Biochemist: The target is the protein with UniProt accession Q9ZU90.

Target sequence: MKTELEEEEEEEWRSVHEVLLIVLPYLHSLFELLSMIRVSRSLRDAIRDETALWTKLVIEPPLSSRLTDDILSEFSSKSAGKLKTLILRQCLMVTNKGLRRVVDANPLITKIIVPGCSGLTPEGIMECVESLSKNNHKLETLHINGVNGFTKQHLSALYTYLSSEGTIDLEVCPKCDEVRMIPSCSRESCNQKQRKCRGCWLCIPRCAECAVCLVGSDTESQEAACGNDDVLCLECWLVLPKCRFCNKPYCTNHSSRRHEIAITDAASRPSFECEACYYRAGTNPYEVDYQI

Starting minibinder: TDQERINDYMQEANELQDEGNYELAVLMFFLAIFISREHNDKTMVAQIYNRLATLFSQQGNHELAIWWYRFALDVATELGDQETIQDVRDELERIKSQHE

In silico complex, binder last:
């Protein structure tokens, strides 16, 4: 009797610090970390003092839109030169100079993941990777999709700086012979035996939501509201919310473009108006005929 | 099991939040999030995002509350969870009317 009650009380007596140490290895992004420091001064101070936390720096939306080279240097400096993993997603304001400063200050980096960082160039990436290799150090992971202008020569040179099992998320597309990202396809027929769908986004039509290929006589593409000729597989199309007027869905990445329509009854699906329908009607929500 | 751990963390976090122990509540919510993400339990993730947003709103951190509500709304919209969508929209409007 007392033992069970006392065990429950002892569990409730665990310090915030003990639980924080359990949480820290699982923190994913800087936004999550900064959210925690706004809860209390005690959490802020404990997080500031925990050096193991600063071996990984992950910056993604919403913070990525505000990230300058100087702000990047400020956050990376908290690692005191011990940064191992740098992940920057869609950080459009980061330049080759900013990335180089981080790399030069952190010679132990093994993972550089910079998707959608269009302010970077192949030459800037090459310089960073060369800098890391100077101390007989081998980069393990380099994800650079969204940086334009990589050539086969760049790719070949990059592999000389990586570890023997190191990976780059670009390869020579077997369809167009350009250096591109080749999405994986989760379609079972593609996954088991064949890579007939091996090709970049320009060469292989793919679902904008799940990236499965849309080639072959047994697949049909569905039109998305996203524009730019984006298409969806039937499975994603069926589950994604549709525009009330044109019956086209946005993919998840473009869901912020929805013009949400006010309350429906509790049994109704959510409804929205896509940008094309919204602006075509000149901000005209005329559904008077359907208001029964 | 991992589902039982999620449920336990969520129950503890909700009780701590109601008691005003925001430090430990946030940590329990993050423990639940990490397991939920590994299992691709988007319904639970949306619920936890909504609870985090509410917690920050209770603290007066309305800018953070808005961002966590927007995260919850994104996931709930993907799922078609109309009750969560409406709850989040109501909270976003309340915050905007107080700070606009």
């Amino acid at each position: 009797m007392k033992t069970e009650l006392e065990e429950e009380e002892e569990e409730e007596w665990r310090s915030v610090h003990e639980v924080l140490l359990i949480v820290l290895p699982y923190l994913h992004s800087l936004f999550e970390l900064l959210s925690m420091i706004r809860v209390s001064r005690s959490l802020r101070d404990a997080i500031r003092d925990e050096t193991a936390l600063w071996t990984k720096l992950v910056i993604e939306p919403p913070l990525s839109s505000r990230l300058t080279d100087d702000i990047l240097s400020e956050f990376s400096s908290k690692s005191a030169g011990k940064l191992k993993t740098l992940i920057l997603r869609q950080c459009l304001m980061v330049t080759n100079k900013g990335l180089r400063r981080v790399v030069d200050a952190n010679p132990l980096i093994t993972k550089i993941i910079v998707p959608g960082c269009s302010g970077l160039t192949p030459e800037g990436i090459m310089e960073c990777v060369e800098s890391l290799s100077k101390n007989n150090h081998k980069l393990e992971t380099l994800h650079i999709n969204g940086v334009n202008g990589f050539t086969k020569q760049h790719l070949s040179a990059l592999y000389t700086y990586l570890s023997s099992e190191g990976t780059i998320d670009l390869e020579v597309c077997p369809k167009c012979d350009e250096v591109r990202m080749i999405p994986s396809c989760s379609r079972e027929s593609c996954n088991q035996k064949q890579r007939k769908c091996r090709g970049c986004w320009l060469c292989i039509p793919r679902c904008a939501e799940c990236a499965v290929c849309l080639v072959g006589s047994d697949t049909e593409s569905q039109e998305a509201a996203c524009g730019n000729d984006d298409v969806l597989c039937l499975e994603c199309w069926l589950v994604l919310p549709k525009c009330r007027f044109c019956n086209k869905p946005y993919c998840t990445n473009h869901s912020s473009r929805r013009h949400e329509i006010a309350i429906t009854d509790a049994a109704s699906r959510p409804s929205f108006e896509c940008e094309a329908c919204y602006y075509r009607a000149g901000t005209n929500p005329y559904e008077v005929d359907y208001q029964i | 099991t991992d589902q039982e751990r999620i449920n336990d963390y969520m129950q503890e976090a909700n009780e701590l939040q109601d008691e005003g122990n925001y430090e430990l509540a946030v940590l329990m919510f993050f423990l639940a999030i990490f397991i939920s993400r590994e299992h691709n339990d988007k319904t639970m993730v949306a619920q936890i995002y909504n609870r985090l947003a509410t917690l920050f709103s209770q603290q007066g951190n309305h800018e953070l509350a808005i961002w966590w509500y927007r995260f919850a709304l994104d996931v709930a919209t993907e799922l078609g969870d109309q009750e969560t969508i409406q709850d989040v929209r109501d909270e976003l409007e309340r915050i905007k009317s107080q700070h606009e």

Structural biologist: Nothing here is measured; the structures and all effects on binding are computed predictions.

Biochemist: What does the first round, Glu38Tyr/Gln59Met in the binder, do?

Structural biologist: The modelled interface is about as good as before, so the starting design remains the reference. Binder position 38 has no lasting target contact either way. In helix 3, Gln59 hydrogen-bonds to the backbone of target Val39, and methionine trades that bond for nonpolar contact with the same valine.

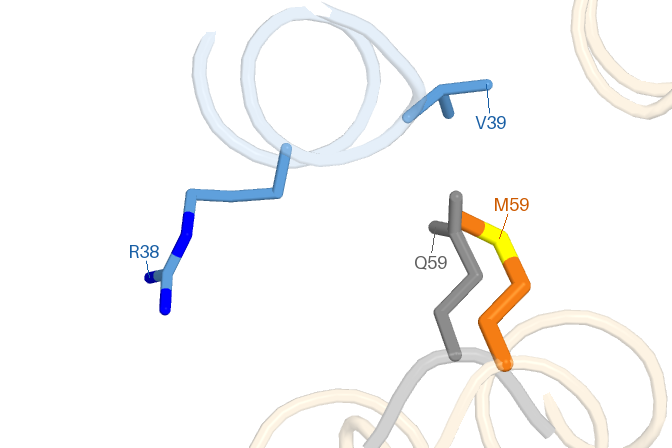
Gln59Met beside target Arg38 and Val39, with the old side chain gray, the new one orange and target residues blue. Here and below, any dashes link polar atoms that lie close in one sampled model; the text follows the consensus of the predictions, so the two can differ.

Biochemist: And Gln59Leu alone?

Structural biologist: It is predicted to stabilize the complex, and becomes the reference. Leucine also gives up the hydrogen bond to rest against target Val39. Its branched, hydrophobic side chain probably covers the valine well enough to outweigh that loss.

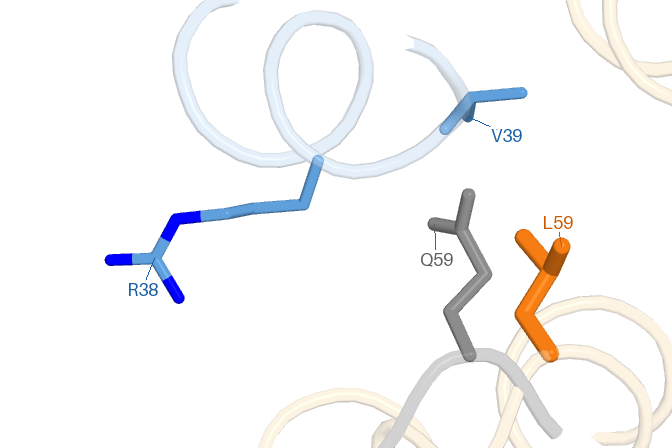
Gln59Leu beside target Arg38 and Val39.

Biochemist: What about Leu59Met/Phe71Trp?

Structural biologist: The modelled interface deteriorates. Met59 still touches target Val39, and in helix 4 the larger Trp71 meets target Phe31 and Pro62, as phenylalanine does. With the partners unchanged, the contacts don't reveal which mutation is responsible.

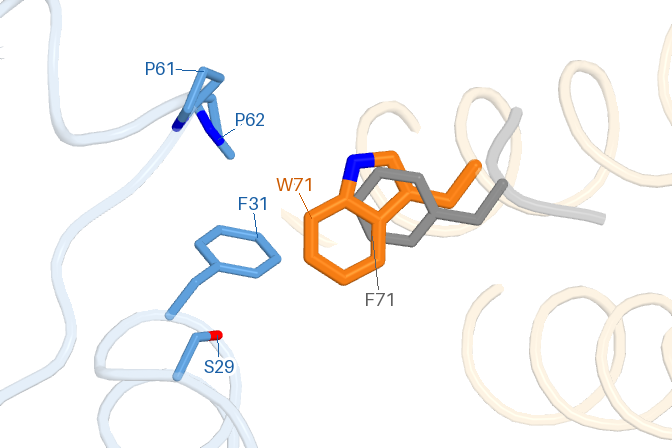
Phe71Trp near target Ser29, Phe31, Pro61 and Pro62.

Biochemist: How does Leu59Met/Arg70Leu fare?

Structural biologist: The pair is predicted to destabilize the complex. Leu70 reaches target Tyr290, whereas arginine has no regular partner, and Met59 stays on target Val39. An added contact doesn't guarantee a better design.

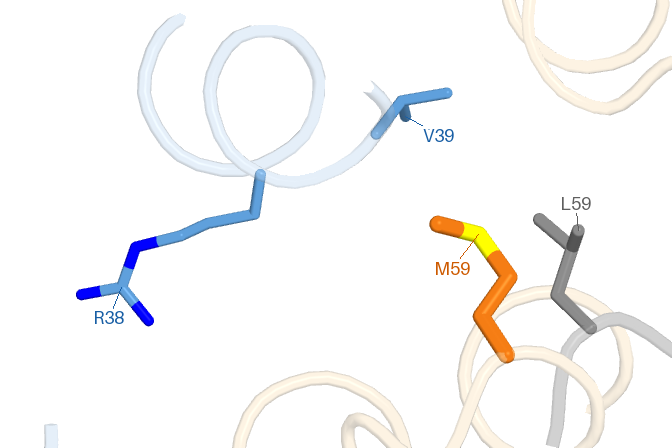
Leu59Met beside target Arg38 and Val39.

Biochemist: And Leu59Met/Asp81Asn?

Structural biologist: Again the modelled interface deteriorates. Binder position 81, in a loop, has no persistent target contact as either residue, so suspicion falls on Met59. The more flexible methionine may fit target Val39 less snugly than leucine.

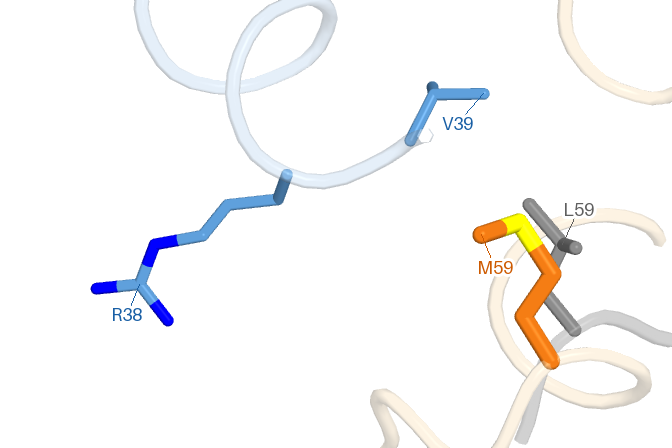
Leu59Met with target Arg38 and Val39.

Biochemist: What happens with Phe30Met/Leu59Met?

Structural biologist: These mutations are predicted to destabilize the complex too. In helix 2, Met30 keeps the phenylalanine's partners, target Glu32 and Met36, while Met59 keeps target Val39. Losing the rigid ring may cost something, but that can't be separated from the change at 59.

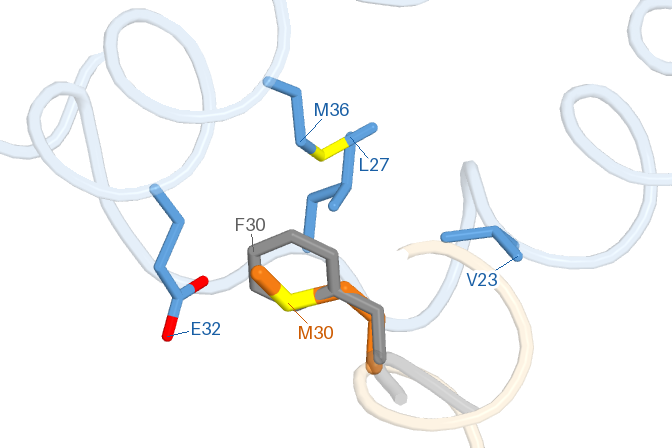
Phe30Met among target Val23, Leu27, Glu32 and Met36.

Biochemist: And Leu59Met/Leu64Phe?

Structural biologist: The modelled interface holds level, so the reference stays. In helix 4, Leu64 lies against target Phe31, Ser35 and Arg38; phenylalanine also reaches Leu34, and the binder shifts. Met59 still meets target Val39. The broader ring may offset a cost of methionine.

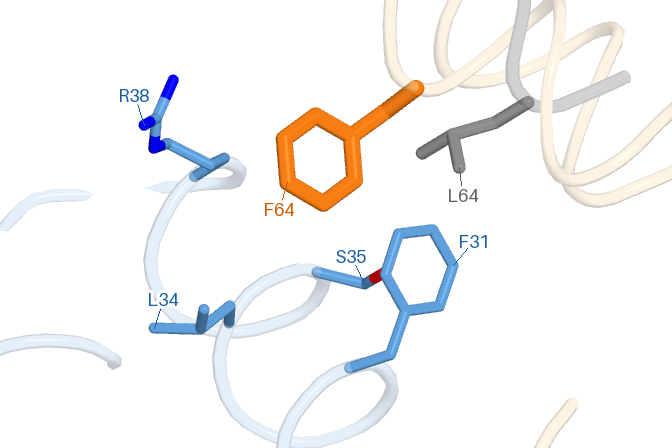
Leu64Phe against target Phe31, Leu34, Ser35 and Arg38.

Biochemist: What does Asn14Lys/Asn61Glu do?

Structural biologist: The modelled interface improves slightly, and both mutations enter the reference. The binder's loop residue Asn61 only grazes target Arg38, whereas glutamate lies against it and forms a salt bridge. Position 14, in helix 1, has no consistent contact before or after. Charge pairing is the likelier cause, though it isn't isolated.

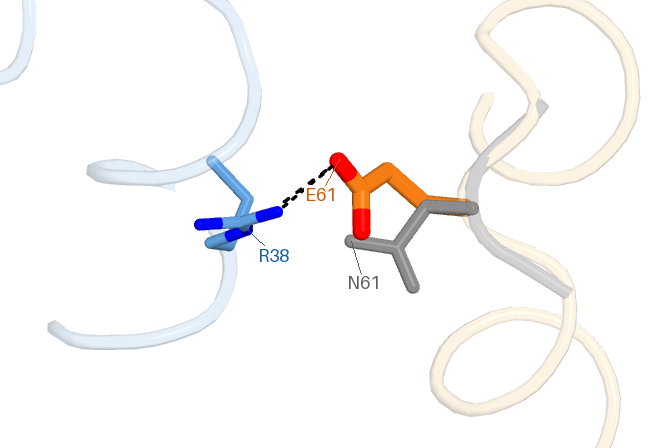
Asn61Glu beside target Arg38, with the old binder overlaid on the new pose.

Biochemist: How about Leu64Phe/Trp67Tyr?

Structural biologist: Predicted stability hardly changes, and neither is kept. Phe64 again adds target Leu34, while Tyr67 retains the tryptophan's contacts with target Phe31 and Pro62. The binder repositions, its Arg5 gaining a salt bridge to target Glu6 and a hydrogen bond to the backbone of target Met1, without net benefit.

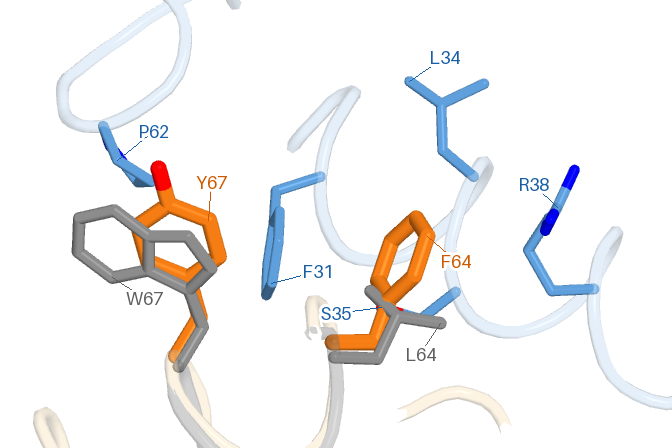
Leu64Phe/Trp67Tyr near target Phe31, Leu34, Ser35, Arg38 and Pro62, with the old binder overlaid on the new pose.

Biochemist: And Ile33Leu/Leu64Phe?

Structural biologist: This pair is predicted to stabilize the complex slightly, and both are carried forward. Binder position 33 has no lasting target contact either way. Phe64 adds target Leu34 to leucine's partners, and elsewhere binder Thr77 and Arg89 pick up target Arg258 and Glu260, respectively. Wider hydrophobic coverage may help, but Phe64 brings no gain alongside Tyr67, so it can't take sole credit.

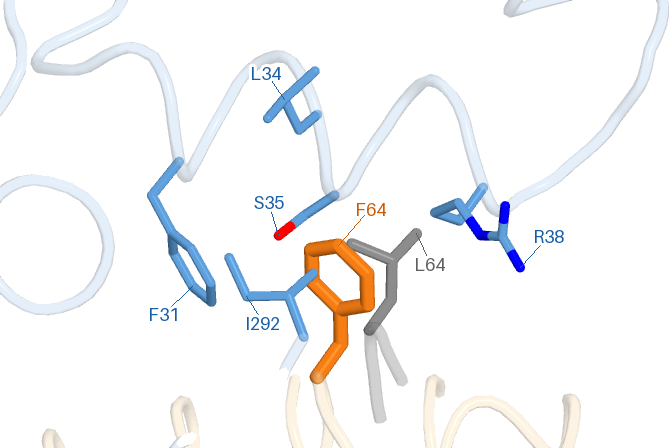
Leu64Phe among target Phe31, Leu34, Ser35, Arg38 and Ile292.

Biochemist: What comes of Asn40Gly?

Structural biologist: The modelled interface is neither better nor worse, so Asn40 stays. Neither residue in this binder loop holds on to the target. The binder moves, gaining contacts with target Trp13 and Arg14 while losing those of Phe71 with target Pro62, Thr77 with target Arg258 and Arg89 with target Glu260.

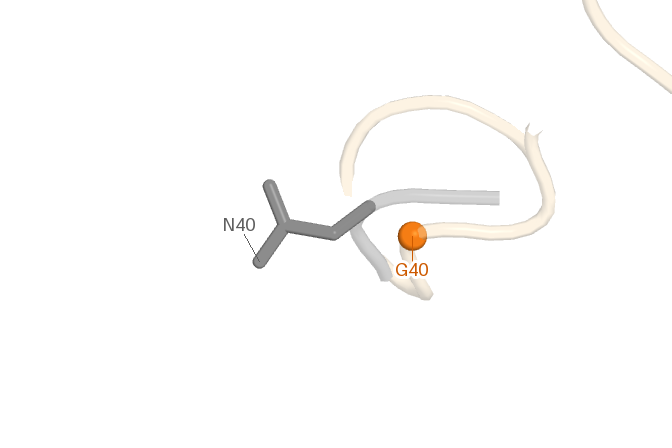
Asn40Gly, with no target residue near enough to draw.

Biochemist: And Phe71Leu/Thr84Leu?

Structural biologist: The complex is predicted to be about equally stable, and the reference stands. Leu71 still touches target Phe31 and Pro62, suggesting that a ring isn't essential there. Position 84, in helix 5, has no regular partner either way. The binder settles differently, with its Trp67 exchanging target Pro62 for Leu63.

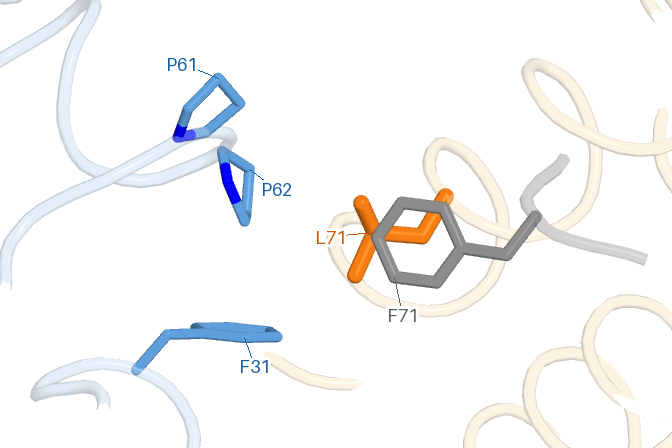
Phe71Leu near target Phe31, Pro61 and Pro62.

Biochemist: What about Lys96Glu?

Structural biologist: It makes little predicted difference and isn't kept. The charge reverses at a helix 5 position that engages the target in neither form. Elsewhere, binder Glu23 gains a hydrogen bond to target Ser42 and contacts with target Arg258 and Glu260 drop away, with no evident link to the mutation.

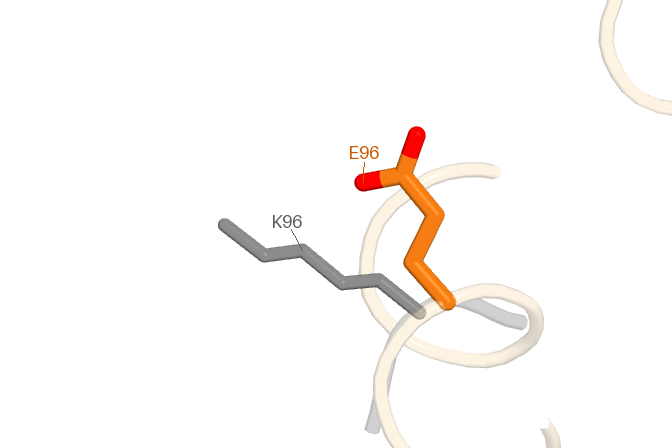
Lys96Glu, with the old binder overlaid on the new pose and no target residue near enough to draw.

Biochemist: How does Val26Ile do?

Structural biologist: The modelled interface comes out even, so valine remains. In helix 2, Val26 touches target Val39, and isoleucine's extra carbon extends its reach to Met36. Meanwhile binder Leu27 loses target Val16 and binder Trp68 loses target Glu32, so gains and losses may cancel.

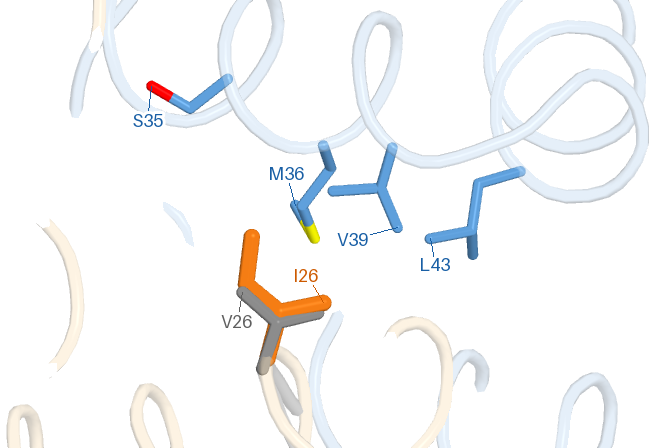
Val26Ile among target Ser35, Met36, Val39 and Leu43.

Biochemist: And Trp67Tyr by itself?

Structural biologist: It is predicted neither to stabilize nor to destabilize the complex appreciably, and tryptophan stays. The binder shifts, but tyrosine meets the same target residues, Phe31 and Pro62. Either aromatic side chain apparently covers that nonpolar patch adequately.

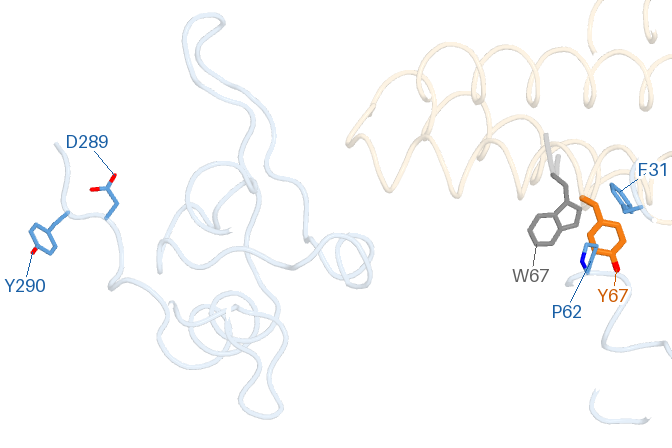
Trp67Tyr near target Phe31, Pro62, Asp289 and Tyr290.

Biochemist: Which design is best overall?

Structural biologist: The one carrying Asn14Lys/Ile33Leu/Gln59Leu/Asn61Glu/Leu64Phe. Its modelled interface improves greatly on the start and is predicted with confidence.

Its sequence: TDQERINDYMQEAKELQDEGNYELAVLMFFLALFISREHNDKTMVAQIYNRLATLFSQLGEHEFAIWWYRFALDVATELGDQETIQDVRDELERIKSQHE

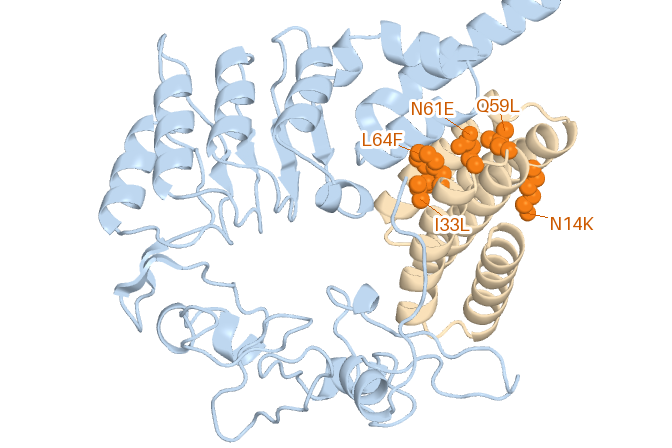
The final complex, with the target pale blue, the binder pale orange and side chains that differ from the start as orange spheres.

Biochemist: So what does this target want from a binder?

Structural biologist: The predictions favor a hydrophobic face with well-placed polar partners. On binder helix 2, Leu24, Leu27, Leu31 and Phe34 cover the target stretch from Val16 to Tyr26, and Phe30 meets target Met36. Binder Val26, Phe56 and Leu59 gather around target Val39. On helix 4, Phe64, Trp67, Trp68 and Phe71 surround target Phe31, with tyrosine tolerated at 67 and apparently leucine at 71.

Among the polar contacts, binder Glu61 and Arg37 form salt bridges with target Arg38 and Glu32, while binder Glu23 and Trp68 hydrogen-bond to target Ser40 and Ser35, respectively. Many of these positions are never mutated, so their roles rest on modelled contacts alone.

The clearest predicted preference is leucine at 59, with weaker support for an acidic residue at 61 and phenylalanine at 64. The predictions argue against replacing Leu59 with methionine, give no support to Met30 or Trp71, and show no gain from lone mutations away from the interface.